Researcher: This site on the glycine cleavage system H protein from Rhodospirillum rubrum mixes exposed hydrophobic side chains with acidic ones. How can a minibinder cover the oily patches without stripping water from charges that then have no partner?

The target sequence is: MSKLYFTEDHEWVSVDDDGIGTIGITDYAQKQLGDVVFVELPEIGREIERGGDAAVVESVKAASEVYSPVSGEVVEANDSLPEAPGQVNTDALGDGWFFKVRLSEPAELDELMDQEAYDAFVGELD

The starting binder is: SITLAKLIQEFRSIVNVGELIDEMIRNGEGTEEEIEHLKRLLPRLIEKYIRHYYEYLAQLRSGRFPSNQ

Computed backbone of the complex, before any changes:
């Protein structure tokens, strides 16, 4: 069973029962970026901190940093994404995932938004 | 740590961005700003690839591998 959390920088993390978080960018973020043409993913085994630089996404019109929503060790990166970066646009919360982290500090999830809070946050932006 | 698979992946990204720029210009697609953005991206990808290529060669010559090999 997985639970979904969001940041103000438009990242999502889905945390399973084993404490593994899958991370990507939201549908709002991919719409704002436009067609994604390049992604850079973190190296497996890297230790990252909440709010730290984890990945880079480049679109036809902009570059953006992807910040990690949580602290931990990178355990997986989506190897299909560099080959087909448009998956970020077509399936941002699914096949467009970026990397997975083994959470070192699960309490950090308490600082993140749930779906209702994120929807309200995005609604204020427009 | 740089693997051969990572080098191949980075090379494909360079080719893909280069082909996209060419296609956009040929078809009159995209704005001047979008094309210029991609043109700035391409050298950065090439520089990164070259740096990783020499790092990979250094790993082979030293016999060292990533810490999790």
């Amino acid at each position: 069973m997985s639970k979904l959390y969001f940041t103000e920088d438009h990242e999502w993390v889905s945390v399973d029962d084993d404490g593994i978080g899958t991370i990507g960018i939201t549908d709002y973020a991919q719409k704002q970026l436009g067609d994604v043409v390049f992604v850079e993913l973190p190296e497996i085994g890297r230790e990252i901190e909440r709010g730290g630089d984890a990945a880079v996404v480049e679109s036809v019109k902009a570059a953006s940093e992807v910040y990690s929503p949580v602290s931990g060790e990178v355990v997986e990166a989506n190897d299909s994404l560099p080959e087909a970066p448009g998956q970020v646009n077509t399936d941002a919360l699914g096949d467009g995932w970026f990397f997975k982290v083994r959470l070192s500090e699960p309490a950090e999830l308490d600082e993140l938004m749930d779906q209702e809070a994120y929807d309200a946050f995005v609604g204020e932006l427009d | 740590s740089i693997t051969l698979a990572k080098l191949i992946q980075e090379f494909r990204s360079i080719v893909n961005v280069g082909e996209l720029i060419d296609e956009m210009i040929r078809n009159g697609e995209g704005t001047e700003e979008e094309i210029e953005h991609l043109k700035r991206l391409l050298p950065r990808l090439i520089e990164k690839y070259i740096r990783h290529y020499y790092e990979y060669l250094a790993q082979l010559r030293s016999g060292r591998f990533p810490s999790n090999q």

Modeller: All the structures and outcomes here are computed, and none is measured in an assay. The binder starts with its first helix against target Phe38, Pro82 and Glu83, and its second across target Phe38, Glu40 and the stretch from Glu58 to Ala62. Each step modifies the template, meaning the best design so far, and is compared with it.

Researcher: The first step is N16R with L45M. Binder Asn16, in the first helix, has no steady contact, while Leu45, in the second, rests on target Phe38. What happens?

Modeller: The pair ranks better and becomes the template. Arg16 hydrogen-bonds to the backbone of target Val37 and Pro82 and lies against Pro85, while Met45 stays on target Phe38. Arginine's longer reach plausibly helps, though the replacements are not separated.

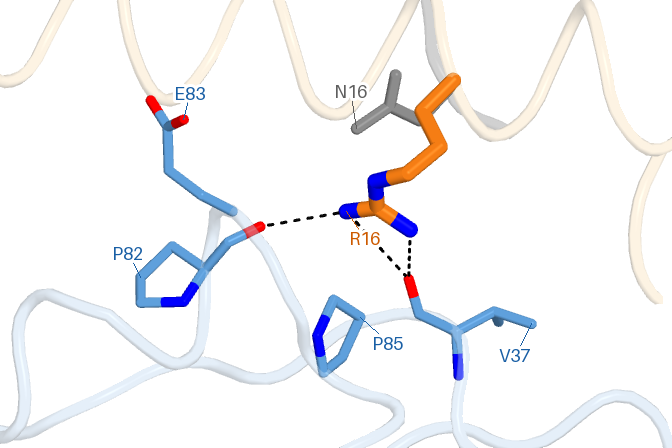
N16R beside target Val37, Pro82, Glu83 and Pro85, with the old side chain gray, the new one orange and target residues blue. Each close-up shows one of several predicted models, with close polar atoms joined by dashes; some don't hold up in repeat predictions, and the text doesn't count them.

Researcher: What about H37F and R44K in the second helix? His37 hydrogen-bonds to the backbone of target Ser59 and touches Val60, Lys61 and Ala62. Arg44 forms a salt bridge with target Glu58.

Modeller: Predicted binding is much weaker, and the binder cannot be placed reliably. Phenylalanine's side chain cannot make histidine's hydrogen bond, and lysine is shorter than arginine, so either could contribute.

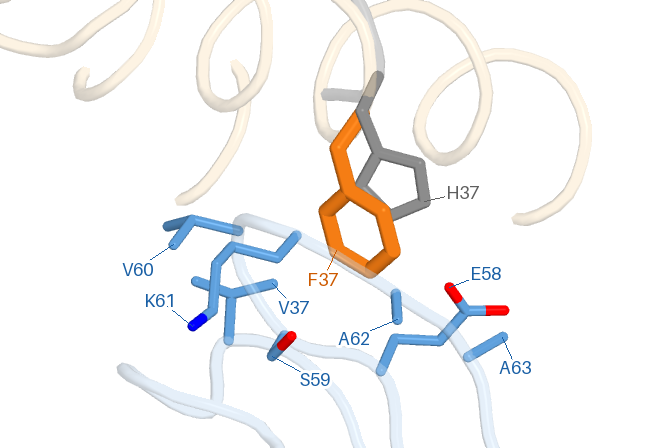
H37F overlaid on the earlier pose, near target Ser59, Val60, Lys61 and Ala62.

Researcher: And I8E, S13Q and P66S? Of these binder residues, only Ser13 has a steady contact, a hydrogen bond to the backbone of target Pro82.

Modeller: The predicted effect is positive, and all three carry forward. Gln13 lies against target Phe38 and Pro82, perhaps filling space that serine cannot. Glu8 and the loop residue Ser66 make no steady contact but could act indirectly.

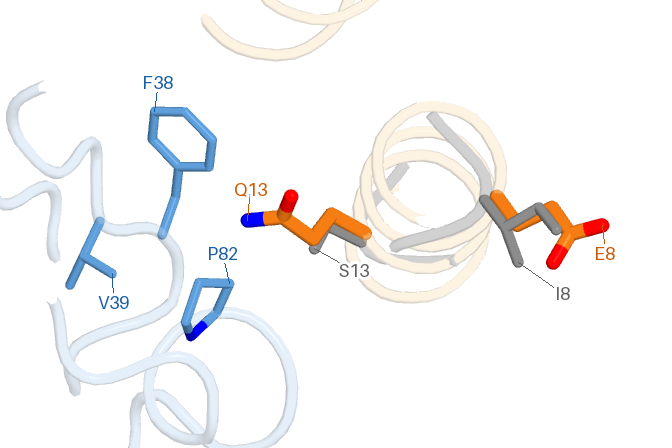
S13Q and I8E, with target Phe38, Val39 and Pro82.

Researcher: R12K and Q13E alter that glutamine and binder Arg12, which forms a salt bridge with target Glu83. How do they fare?

Modeller: They rank worse. Neither new residue holds a steady contact. Lysine may not reproduce arginine's geometry, and glutamate probably suits this acidic surface poorly.

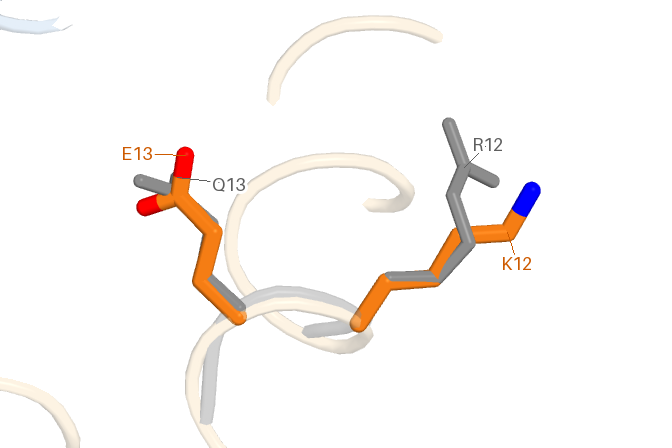
Q13E and R12K, with the old binder overlaid on the new pose and no target residue close enough to draw.

Researcher: How about P43D, K48R and L60V in the second helix? Lys48 pairs with target Glu40, while the other two have no steady partner.

Modeller: This step is computed to be strongly favorable and gives the new template. Arg48 keeps the salt bridge and also meets target Phe38, suggesting that its flat guanidinium group suits an acid beside an aromatic ring. Asp43 and Val60 of the binder gain no contacts, although removing a proline may steady the helix.

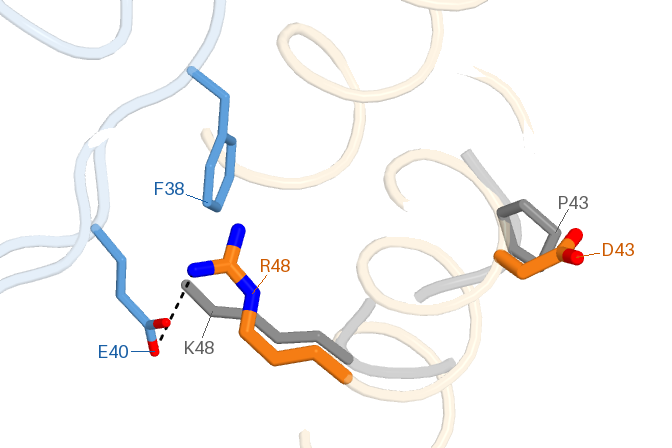
K48R and P43D, with target Phe38 and Glu40.

Researcher: R16N and M45L restore two starting residues. Arg16 now bonds to the backbone of target Val37 and touches Pro85, and Met45 sits on target Phe38. What follows?

Modeller: The reversal is predicted to impair binding. Asn16 only grazes target Glu83, while Leu45 still meets Phe38. Binder Gln13 loses a hydrogen bond it has in the template to the backbone of target Val39, and binder Leu41 leaves target Glu58. The replaced pair seems to support neighboring contacts too.

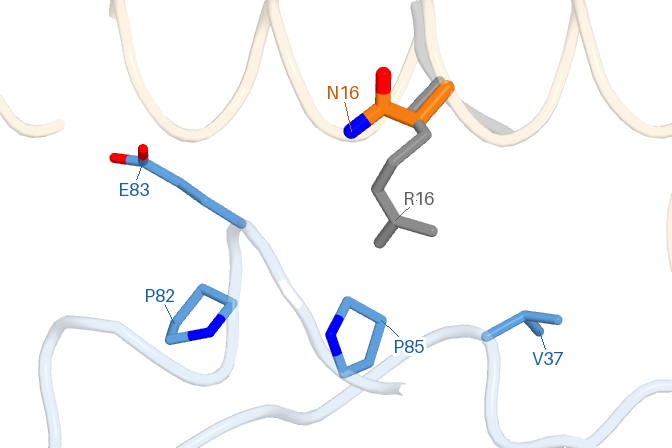
R16N near target Val37, Pro82, Glu83 and Pro85.

Researcher: What of E34H and L38I? Binder Glu34 and Leu38 lean on a target loop, at Lys61 and Val60 respectively.

Modeller: The design ranks far worse. Both contacts persist, so they do not explain the result. Losing a negative charge near lysine, or putting a beta-branched residue in a helix, might matter.

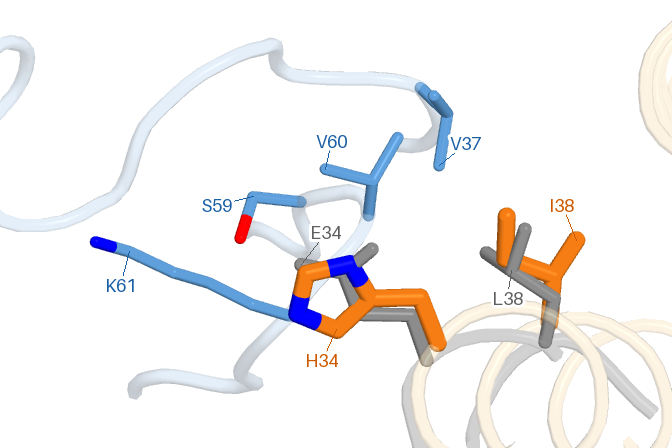
E34H and L38I beside target Val60 and Lys61.

Researcher: Take Q13A, R16K and L20I. Gln13 touches target Phe38, Val39 and Pro82, Arg16 reaches target Val37 and Pro85, and Leu20 covers target Val37.

Modeller: The predicted effect is strongly negative. Ala13 only brushes target Pro82, Lys16 bonds instead to the backbone of target Glu83, and Ile20 stays on Val37. Losing the hydrogen bonds to the target strand is a likely cost.

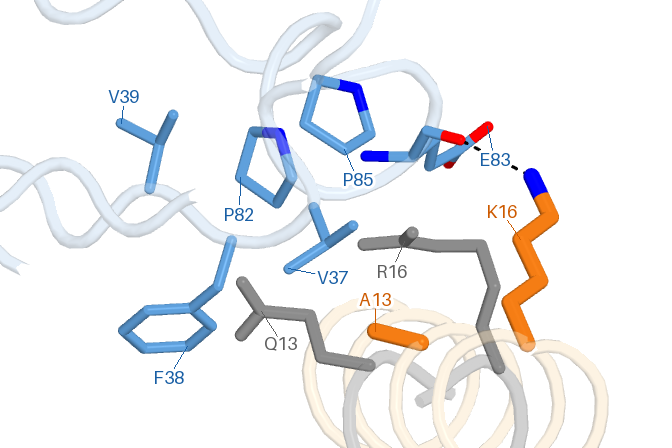
R16K and Q13A, with target Val37, Val39, Pro82 and Glu83.

Researcher: And V17L, M45L and R48Q? Val17 skims target Val37, Met45 touches target Phe38, and Arg48 engages both Phe38 and Glu40.

Modeller: Predicted binding is weaker. Leu17 has no steady contact, Leu45 keeps target Phe38, and Gln48 hardly reaches target Glu40. The missing salt bridge may be responsible, along with the loss of binder Gln13's hydrogen bond.

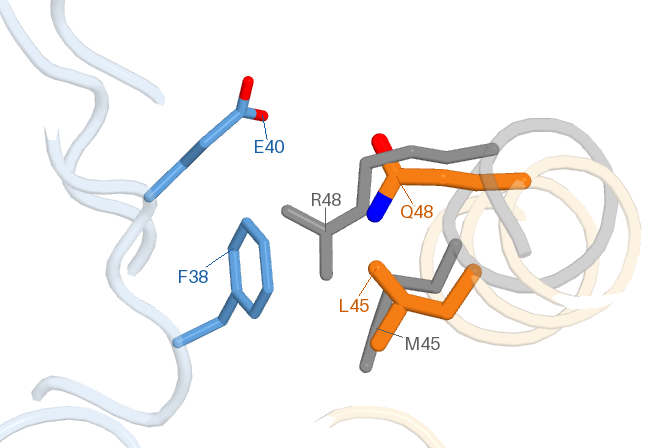
R48Q and M45L beside target Phe38 and Glu40.

Researcher: R12Y, E34V and H37Y replace the binder's partners for target Glu83, Lys61 and the Ser59 to Ala62 stretch. What is predicted?

Modeller: The combination is computed to be highly unfavorable, with no dependable pose from which to read contacts. Tyrosine cannot supply Arg12's charge and may be too bulky in place of His37.

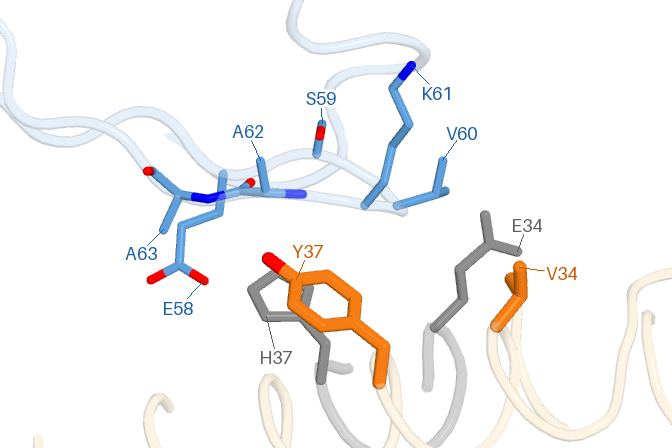
H37Y and E34V, with target Glu58 through Ala63.

Researcher: What about R12F, V17L and L20R? Arg12 pairs with target Glu83, while binder Val17 grazes target Val37 and Leu20 rests against it.

Modeller: They rank far worse. Leu17 now meets target Val37 and Arg20 forms a salt bridge with target Asp35, but Phe12 has no steady partner, and binder Glu29 sits close to that same aspartate. The lost Glu83 pairing and this repulsion may outweigh the gains.

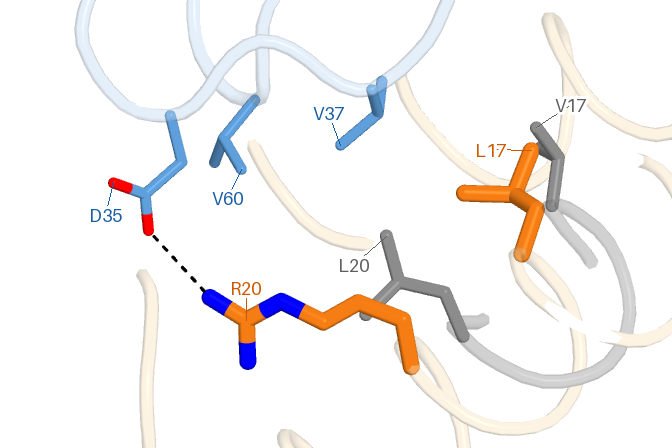
L20R and V17L near target Asp35, Val37 and Val60.

Researcher: How do M45L and Y56H fare? Met45 lies on target Phe38, and binder Tyr56 has no steady contact.

Modeller: The predicted effect is negative. Leu45 retains the Phe38 contact and His56 makes none, while binder Leu41 loses target Glu58. Flexible methionine may fit better, in line with the earlier steps, but Y56H could also contribute.

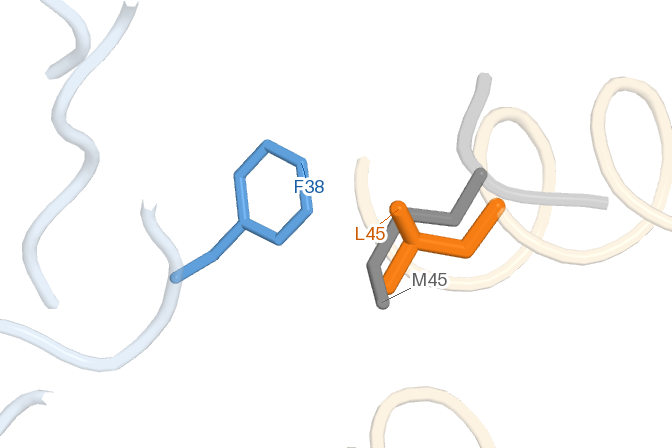
M45L against target Phe38.

Researcher: Consider Q13S and R44H. Gln13 spans target Phe38, Val39 and Pro82, and Arg44 pairs with target Glu58.

Modeller: These are predicted to impair binding. Ser13 bonds to the backbone of target Pro82 but leaves the strand, and His44 has no steady contact. Both may be too short, and histidine is mostly uncharged.

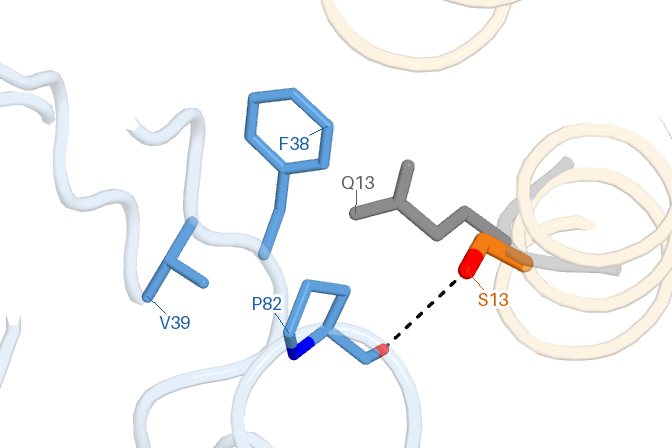
Q13S with target Phe38, Val39 and Pro82.

Researcher: And K6R, L20M and R48H? Lys6 brushes target Glu43, Leu20 covers target Val37, and Arg48 meets target Phe38 and Glu40.

Modeller: Predicted binding is far weaker. Arg6 and Met20 keep the old contacts, but His48 holds neither partner and binder Gln13 loses its hydrogen bond. That points to position 48 without isolating it.

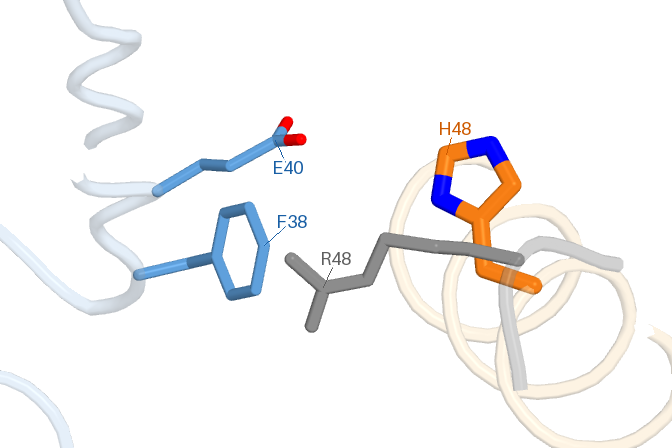
R48H beside target Phe38 and Glu40.

Researcher: What happens with R16K, E34L and L41F? Arg16 contacts target Val37 and Pro85, Glu34 touches target Lys61, and Leu41 lies against target Phe38 and Glu58.

Modeller: The variant ranks much worse, and its placement is uncertain. A ring at position 41 could crowd the interface, though the other replacements may matter as much.

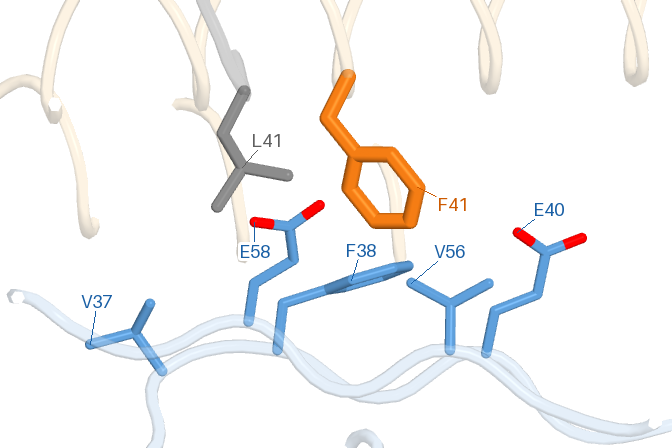
L41F among target Val37, Phe38, Glu40, Val56 and Glu58.

Researcher: R12L and R16H change the first helix's arginines, one paired with target Glu83 and the other on target Val37 and Pro85. What is the result?

Modeller: Together they are computed to be very unfavorable. Leu12 has no steady contact and His16 scarcely reaches target Val37. This helix appears to rely on long hydrogen-bond donors.

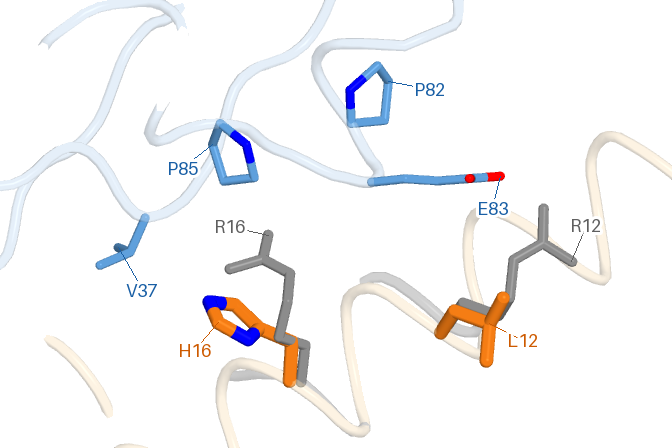
R16H and R12L, with target Val37, Pro82, Glu83 and Pro85.

Researcher: How about K6E with R48H? Lys6 lightly touches target Glu43, and Arg48 engages target Phe38 and Glu40.

Modeller: The pair is predicted to impair binding greatly. Neither new residue has a steady contact, and binder Gln13 and Arg16 lose their bonds to the target strand. Removing positive charge opposite an acidic surface may shift the binder.

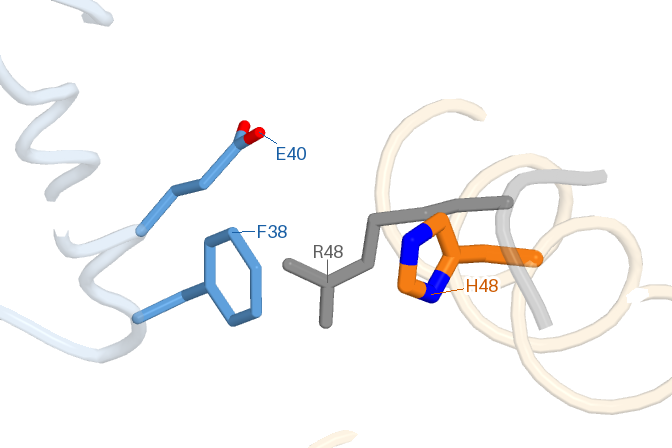
R48H with target Phe38 and Glu40.

Researcher: Which design is best overall?

Modeller: It is the template from the fifth step, carrying I8E, S13Q, N16R, P43D, L45M, K48R, L60V and P66S. It ranks far better than the start, and its interface is predicted with confidence.

Its sequence is: SITLAKLEQEFRQIVRVGELIDEMIRNGEGTEEEIEHLKRLLDRMIERYIRHYYEYLAQVRSGRFSSNQ

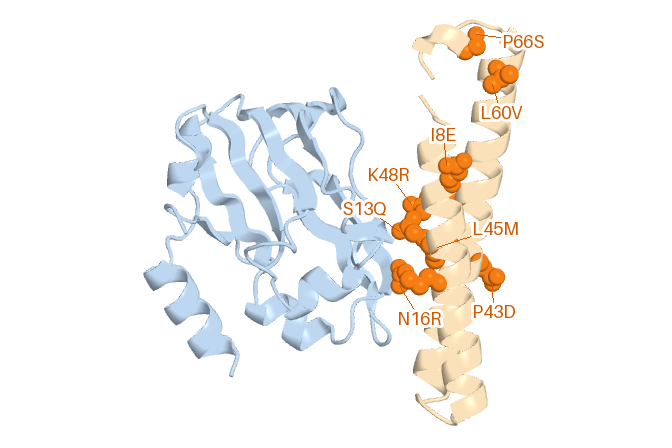
The final complex, with the target pale blue, the binder pale orange and side chains that differ from the start as orange spheres.

Researcher: What does this target want from a binder?

Modeller: The predictions favor a hydrophobic center bordered by arginines. Binder Leu41 and Met45 cover target Phe38, while binder Leu20 and Leu38 cover target Val37 and Val60. Around them, binder Arg12, Arg44 and Arg48 pair with target Glu83, Glu58 and Glu40, respectively.

They also favor polar side chains that reach the target's backbone: binder Gln9, Gln13, Arg16 and His37 bond to target Asp79, Val39, Val37 and Ser59, in that order. Binder Glu34 stays beside target Lys61.

They disfavor shortening or neutralizing those arginines, a small or acidic residue at binder position 13, leucine at 45, and bigger rings at 37 or 41. Even conservative replacements deserve caution. Since every step combines replacements, each single-position preference remains an inference.